# Shaping a minibinder for a DUF2007 domain-containing protein

The binder covers a two-part surface on its target, a DUF2007 domain-containing protein from Gammaproteobacteria. One part is mainly helical, with aliphatic side chains among polar ones. The other is mostly loop, where aromatic rings lie beside several glutamates.

Target sequence: MKLVYTHESKILVDSVRLLLEENGISTTLRNEFSSSAVGELSPIDTWPEVWVDEHSYLRATKVIDAMNSQIEERAWRCSGCGEENEATFEICWNCLKERVE

Starting minibinder, 80 residues long: SPPAEAIAILERIKLVYLNLPDKKIIAALDEIEKDVSDDNKKLKKFIKELKRSIKKNGGKVSKFSHLRAIARYMKSLQNQ

Folding the sequences together gives this model.
Amino acid sequence: MKLVYTHESKILVDSVRLLLEENGISTTLRNEFSSSAVGELSPIDTWPEVWVDEHSYLRATKVIDAMNSQIEERAWRCSGCGEENEATFEICWNCLKERVE
Amino acid sequence: SPPAEAIAILERIKLVYLNLPDKKIIAALDEIEKDVSDDNKKLKKFIKELKRSIKKNGGKVSKFSHLRAIARYMKSLQNQ
Repeated sequence: MKLVYTHESKILVDSVRLLLEENGISTTLRNEFSSSAVGELSPIDTWPEVWVDEHSYLRATKVIDAMNSQIEERAWRCSGCGEENEATFEICWNCLKERVE
Repeated sequence: SPPAEAIAILERIKLVYLNLPDKKIIAALDEIEKDVSDDNKKLKKFIKELKRSIKKNGGKVSKFSHLRAIARYMKSLQNQ
């Protein structure tokens, strides 16, 4: 098995696992409880991790790379608060200011 | 408190996205929205934006994009 994704946010790790499984790639989650530690910074080796079988590794990395490329190219930054917003949003998640176009 | 409520509601919304097919997400968000107090206007508008984005996209849900936005919102509340 090989590691394909890890992040401090369990939400993002779970979302990558969902993406891979929707693309027919079986996943194993490791360290899924590390983000529940009380108020302390977790070392990177305790972050939740998504693992795949070695035969799925290249396909999994391509799916993840395609996702990241689409998100990063289409994201916008709020002119009012500076927060990053997903391309499909017309208002800022943080300050509710409308997208400036 | 409004921040504590927002965290709990965002966690419920996360589970909706992770566990339901696209066609059921708007209805689930409608039900969750009913539980949001009037004091939490920002959260209400956020939920409305999630629904608007799905409807504009023909009912197809950009789950990654929405989950990333949920994660940013939750992190901002935990850092207050």

All structures and effects on binding described here are computed predictions, not laboratory measurements. Each variant makes one substitution in the current lead, the best design so far, and is compared with it.

## F46M

F46, in binder helix 3, rests against the target's F89 and W93. Can methionine stand in for its ring?

Result: The modelled interface deteriorates, and F46 stays. The variant cannot be placed reliably on the target, which suggests that a flexible chain supports this aromatic cluster less well than a ring.

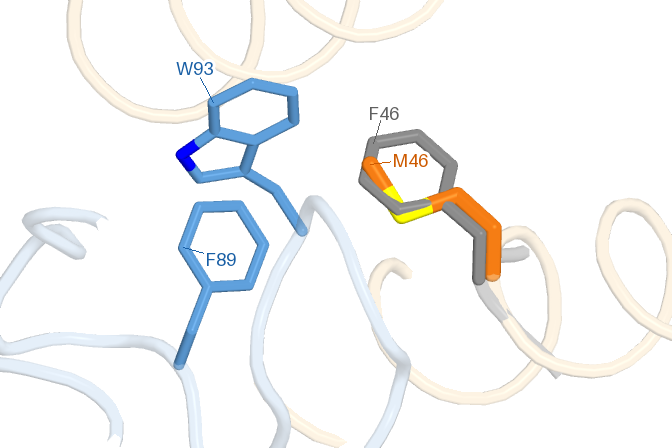
F46M, with the old side chain gray, the new one orange and target residues F89 and W93 blue. Only one of the repeated predictions is pictured each time, with dashes for its possible hydrogen bonds; the text counts only contacts that most of the models share.

## K63E

K63, in binder helix 4, only grazes target L18 and E22. What happens when its charge is reversed?

Result: The modelled interface deteriorates, so lysine remains. No dependable pose emerges, though repulsion between the new glutamate and target E22 is a plausible cause.

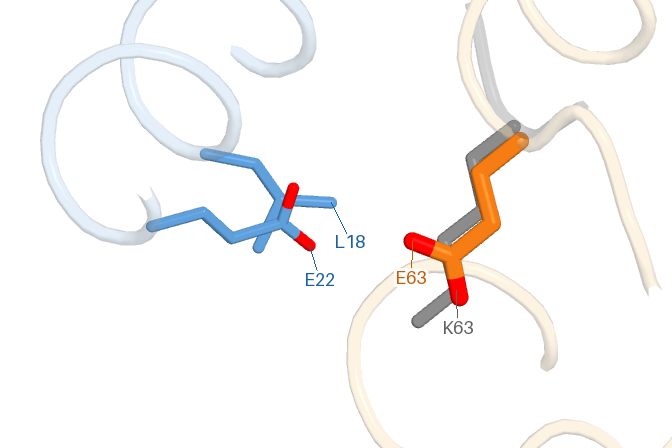
K63E beside target L18 and E22.

## K56E

In binder helix 3, K56 forms a salt bridge with target E90. How does glutamate fare in its place?

Result: The modelled interface is essentially unchanged, and the substitution is not kept. E56 has no lasting contact with the target, so the bridge seems to contribute little.

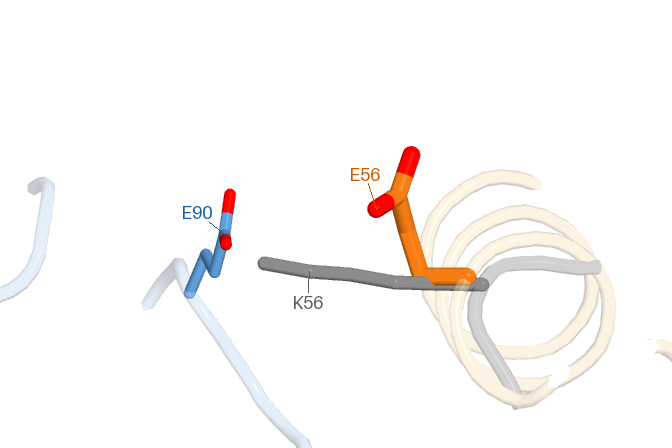
K56E near target E90.

## A69M

The small A69 of binder helix 4 touches target F89. What does a longer nonpolar side chain do here?

Result: The modelled interface improves, and this variant becomes the current lead. M69 reaches target N85, E86, F89 and W93. It probably fills space that alanine leaves empty, outweighing the loss of a hydrogen bond from binder R52 to the backbone of target T88.

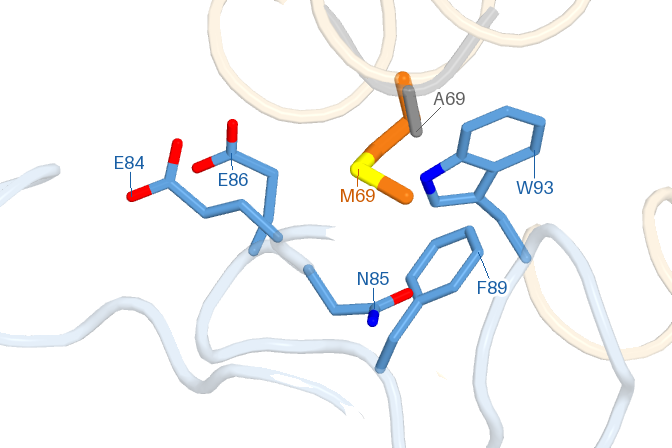
A69M among target E84, N85, E86, F89 and W93.

## R72Y

R72, in binder helix 4, now hydrogen-bonds to the backbone of target E84 and lies against W93. How does tyrosine compare?

Result: The modelled interface improves greatly, and R72Y joins A69M in the current lead. Y72 keeps only the W93 contact. Its ring may suit the tryptophan better in this pose, but the contacts alone do not explain so large a gain.

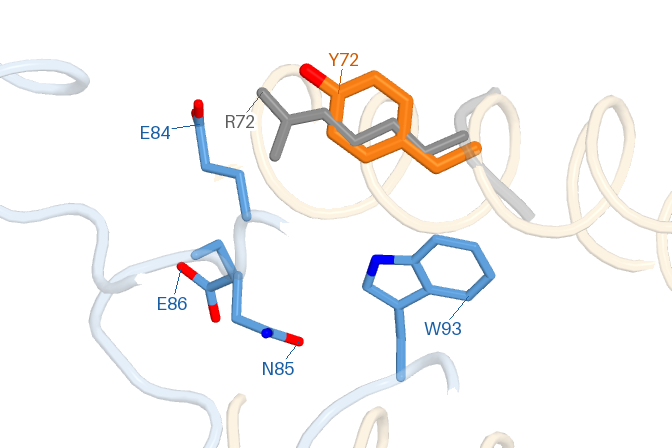
R72Y with target E84, N85, E86 and W93.

## K63R

Binder K63 leans on target L18 in the current lead. Does it matter if arginine carries the positive charge instead?

Result: With arginine, the modelled interface deteriorates, so K63 stays. R63 keeps the L18 contact and adds a salt bridge to target E22, while binder S53 loses touch with target F89. The new bridge may come at the expense of fit elsewhere.

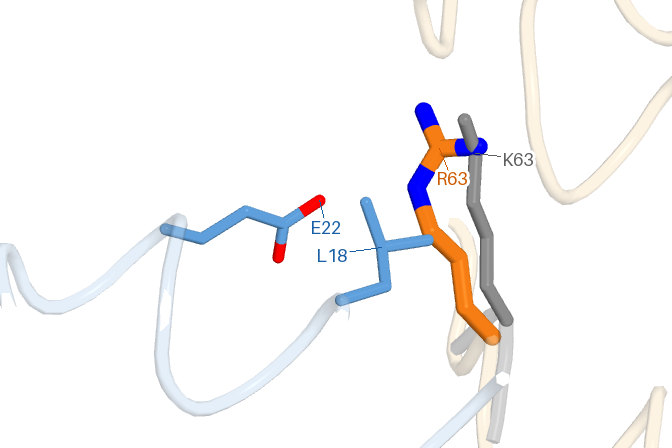
K63R beside target L18 and E22.

## R68F

R68, in binder helix 4, lies against target L12 and I71 and forms a salt bridge with E84. Would phenylalanine suit this site?

Result: The modelled interface deteriorates sharply, and R68 is retained. The variant has no trustworthy pose. Arginine probably serves two roles, packing with its stem and pairing charges with its tip, and phenylalanine can offer only packing.

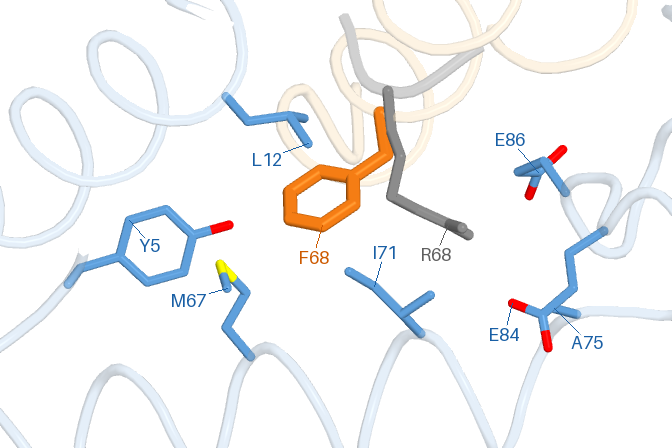
R68F amid target residues including L12, I71, E84 and E86.

## K23E

K23, in binder helix 2, makes no persistent contact with the target. What follows from making it acidic?

Result: The modelled interface holds steady, and the current lead stands. E23 also stays clear of the target, which probably explains the tolerance, despite minor contact changes elsewhere.

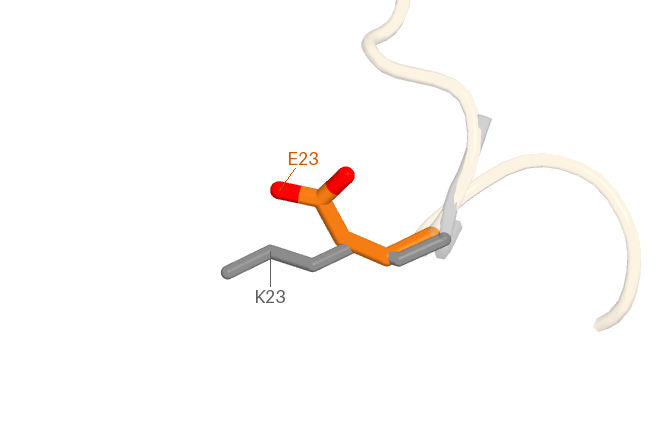
K23E, with no target residue near enough to show.

## Y72W

Binder Y72 rests on target W93. What is the effect of a larger aromatic ring?

Result: The modelled interface deteriorates, leaving tyrosine in place. W72 hydrogen-bonds to target E86 and touches F89 and W93, but the binder shifts. Its F46 leaves both target rings and its E49 leaves F89, so the added bulk may displace useful packing.

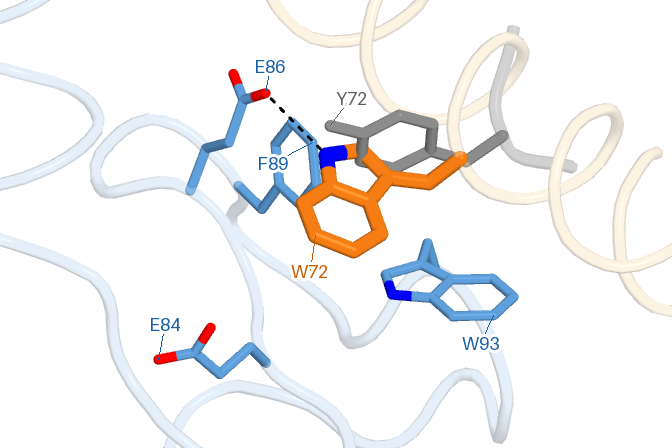
Y72W with target E84, E86, F89 and W93.

## Y72K

The same binder tyrosine, lying against target W93, has target glutamates nearby. How does lysine perform there?

Result: A steep deterioration of the modelled interface follows, and Y72 stays. K72 still touches W93 and forms a salt bridge with target E84, while binder S53 loses target F89. In this setting, a charge pair apparently cannot replace the ring.

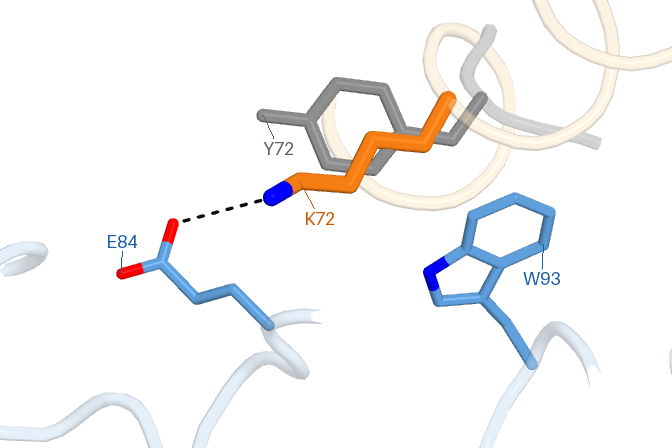
Y72K beside target E84 and W93.

## F64D

F64, in binder helix 4, sits against S15, V16, M67 and I71 on the target's helices. What does aspartate do in this position?

Result: The modelled interface deteriorates severely, so F64 is kept. The variant's placement is uncertain. A short, charged side chain probably loses packing and is costly to shield from water on this largely nonpolar patch.

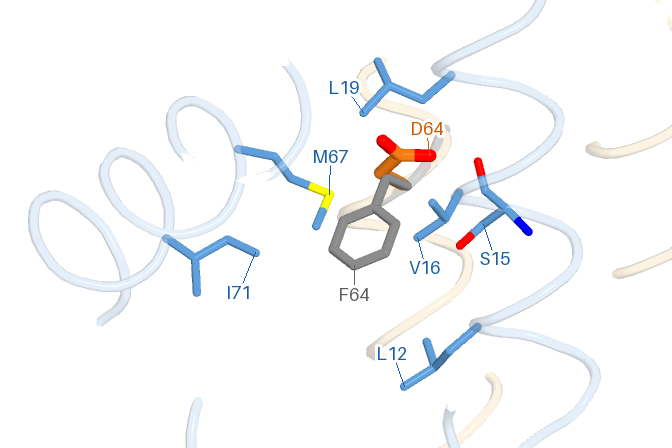
F64D laid onto the earlier design's pose, near target S15, V16, M67 and I71.

## E49W

E49, in binder helix 3, contacts target F89 and I91 and hydrogen-bonds to the backbone of E90. Is tryptophan a match for these neighbours?

Result: The modelled interface deteriorates, and glutamate remains. W49 lies on target E90 and I91 without the hydrogen bond. The pose shifts, separating binder F46 from target F89 and W93 and binder K45 from target L96, perhaps because the ring needs more room.

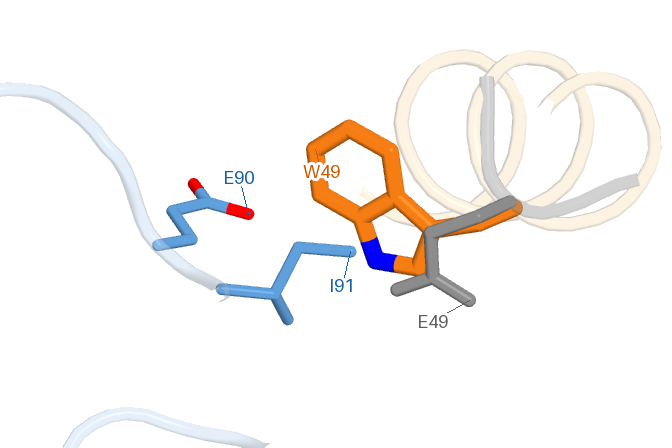
E49W beside target E90 and I91, with the old binder laid onto the new pose.

## F64K

Binder F64 covers target S15, V16, M67 and I71. Can lysine, longer than aspartate and opposite in charge, take its place?

Result: Again the modelled interface deteriorates sharply, and F64 stays. No reliable pose is found. Since both charges fare badly, this patch likely favors a hydrophobic partner.

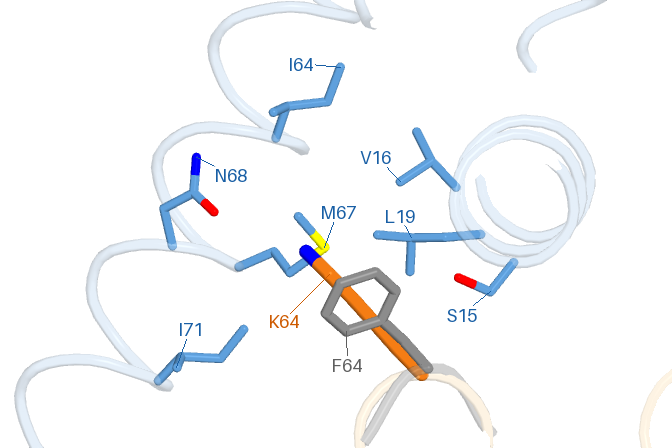
F64K laid onto the earlier design's pose, near target S15, V16, M67 and I71.

## R68M

Binder R68 touches target L12 and I71 while pairing with E84. What about methionine, which is similarly flexible but uncharged?

Result: The modelled interface deteriorates greatly, so arginine is kept. This variant also lacks a convincing pose. With neither a ring nor a flexible nonpolar chain sufficing, arginine's charged, hydrogen-bonding tip appears important.

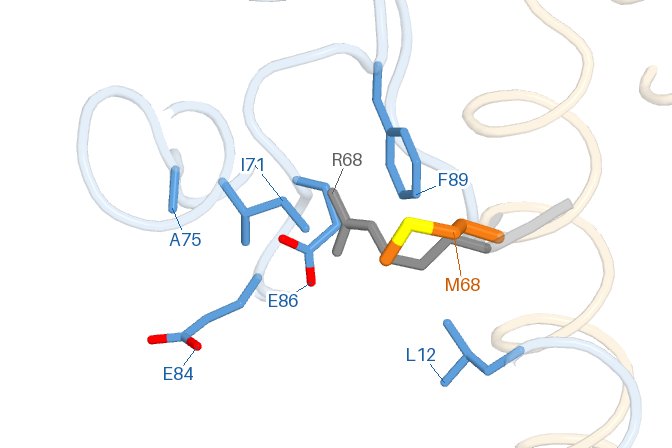
R68M amid target residues including L12, I71, E84 and E86.

## K14Y

K14, in binder helix 1, touches target I11. What changes with tyrosine?

Result: The modelled interface improves, and K14Y joins A69M and R72Y in the current lead. Y14 lies against target I11 and D14 and hydrogen-bonds to K10 and D14. These contacts, and removing a positive charge near K10, may explain the gain. The pose also shifts: binder F46 trades target F89 and W93 for L96, and binder F64 reaches target L19.

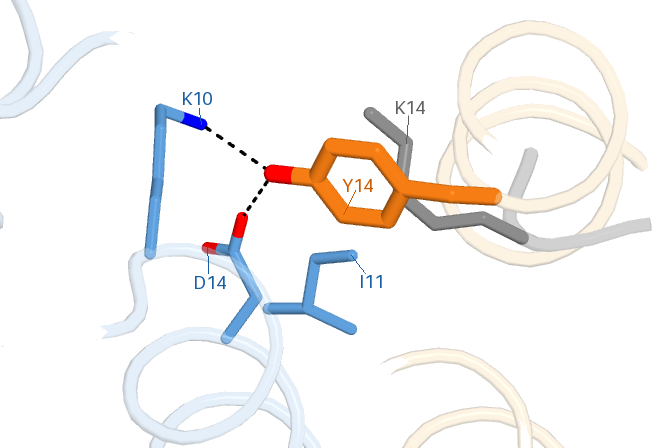
K14Y with target K10, I11 and D14.

## Y72K with K14Y in place

In the shifted pose, binder Y72 hydrogen-bonds to target E86 and lies against E86, F89 and W93. How does lysine compare in this setting?

Result: The modelled interface stays about level, and Y72 is retained. K72 touches target W93 and engages E84 through a salt bridge and a backbone hydrogen bond. The binder moves again, returning its F46 to target F89 and W93, which may offset a substitution that is very costly without K14Y.

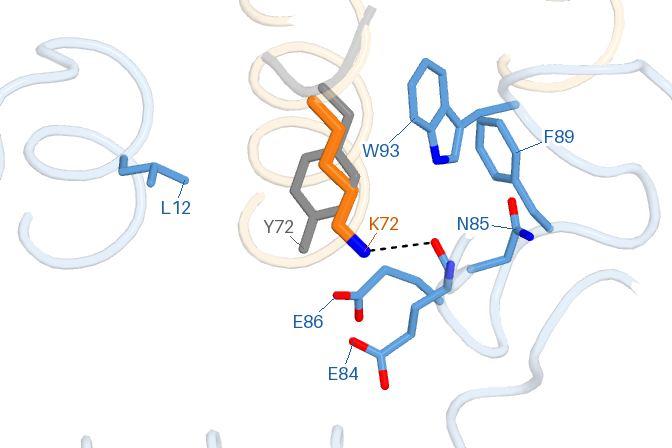
Y72K among target residues including E84, E86, F89 and W93.

## K63R with K14Y in place

Binder K63 now has no sustained contact with the target. What does arginine do from this starting point?

Result: Little changes in the modelled interface's quality, so K63 remains. R63 merely brushes target L18 and E22. The pose shifts, with binder F46 regaining target F89 and W93 and binder R68 losing a hydrogen bond to target S15. Gains and losses may roughly cancel.

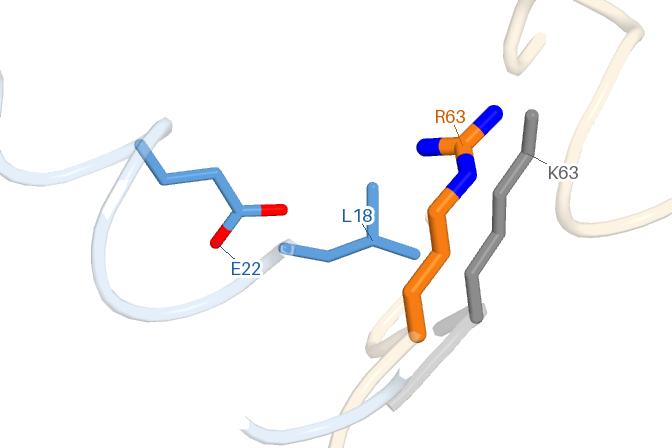
K63R near target L18 and E22.

## L18R

The binder's L18, in helix 1, rests against target D14. How does a positive charge fare beside that acid?

Result: The modelled interface neither improves nor deteriorates appreciably, and leucine stays. R18 forms salt bridges with target D14 and E32 but sits near the positive R17, and binder Y14 loses its hydrogen bond to target K10. These effects probably balance.

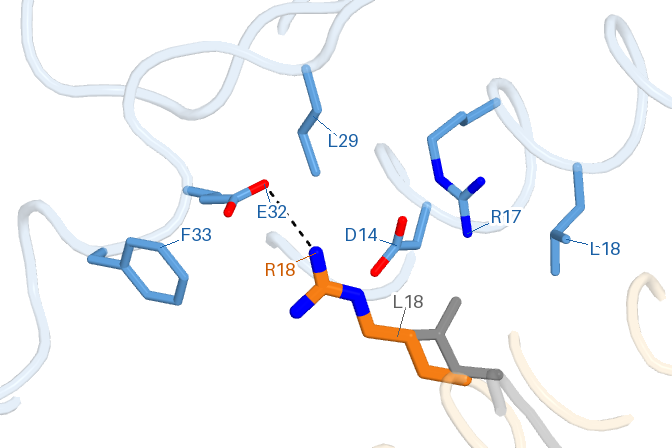
L18R with target residues including D14, R17 and E32.

## The design with K14Y, A69M and R72Y

The best design overall carries these three substitutions. Its modelled interface is greatly improved over the start and is predicted with confidence.

Final sequence: SPPAEAIAILERIYLVYLNLPDKKIIAALDEIEKDVSDDNKKLKKFIKELKRSIKKNGGKVSKFSHLRMIAYYMKSLQNQ

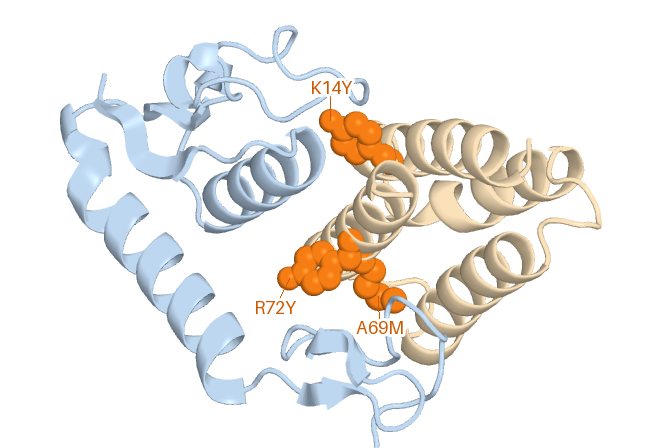
The final complex, with the target pale blue, the binder pale orange and side chains that differ from the start as orange spheres.

## What this target wants from a binder

The predictions favor a binder whose helix 4 spans both parts of the surface. Position 64 calls for a hydrophobic side chain such as phenylalanine, against target S15, L19 and M67. Position 68 suits arginine, which lies along target L12 while pairing with E84 or E86. Methionine at 69 and tyrosine at 72 cover target F89 and W93. From helix 1, tyrosine at 14 combines packing on target I11 with hydrogen bonds to K10 and D14. In binder helix 3, F46 and E49 are preferred to the single alternative tried for each.

The predictions argue against a charge at binder position 64, a nonpolar replacement at 68, glutamate at 63 and tryptophan at 49 or 72. New salt bridges from positions 18, 63 and 72 bring no modelled gain, so close packing appears a better guide than added charge pairs. These preferences can depend on the pose, as Y72K and K63R show, and are worth rechecking whenever the binder shifts.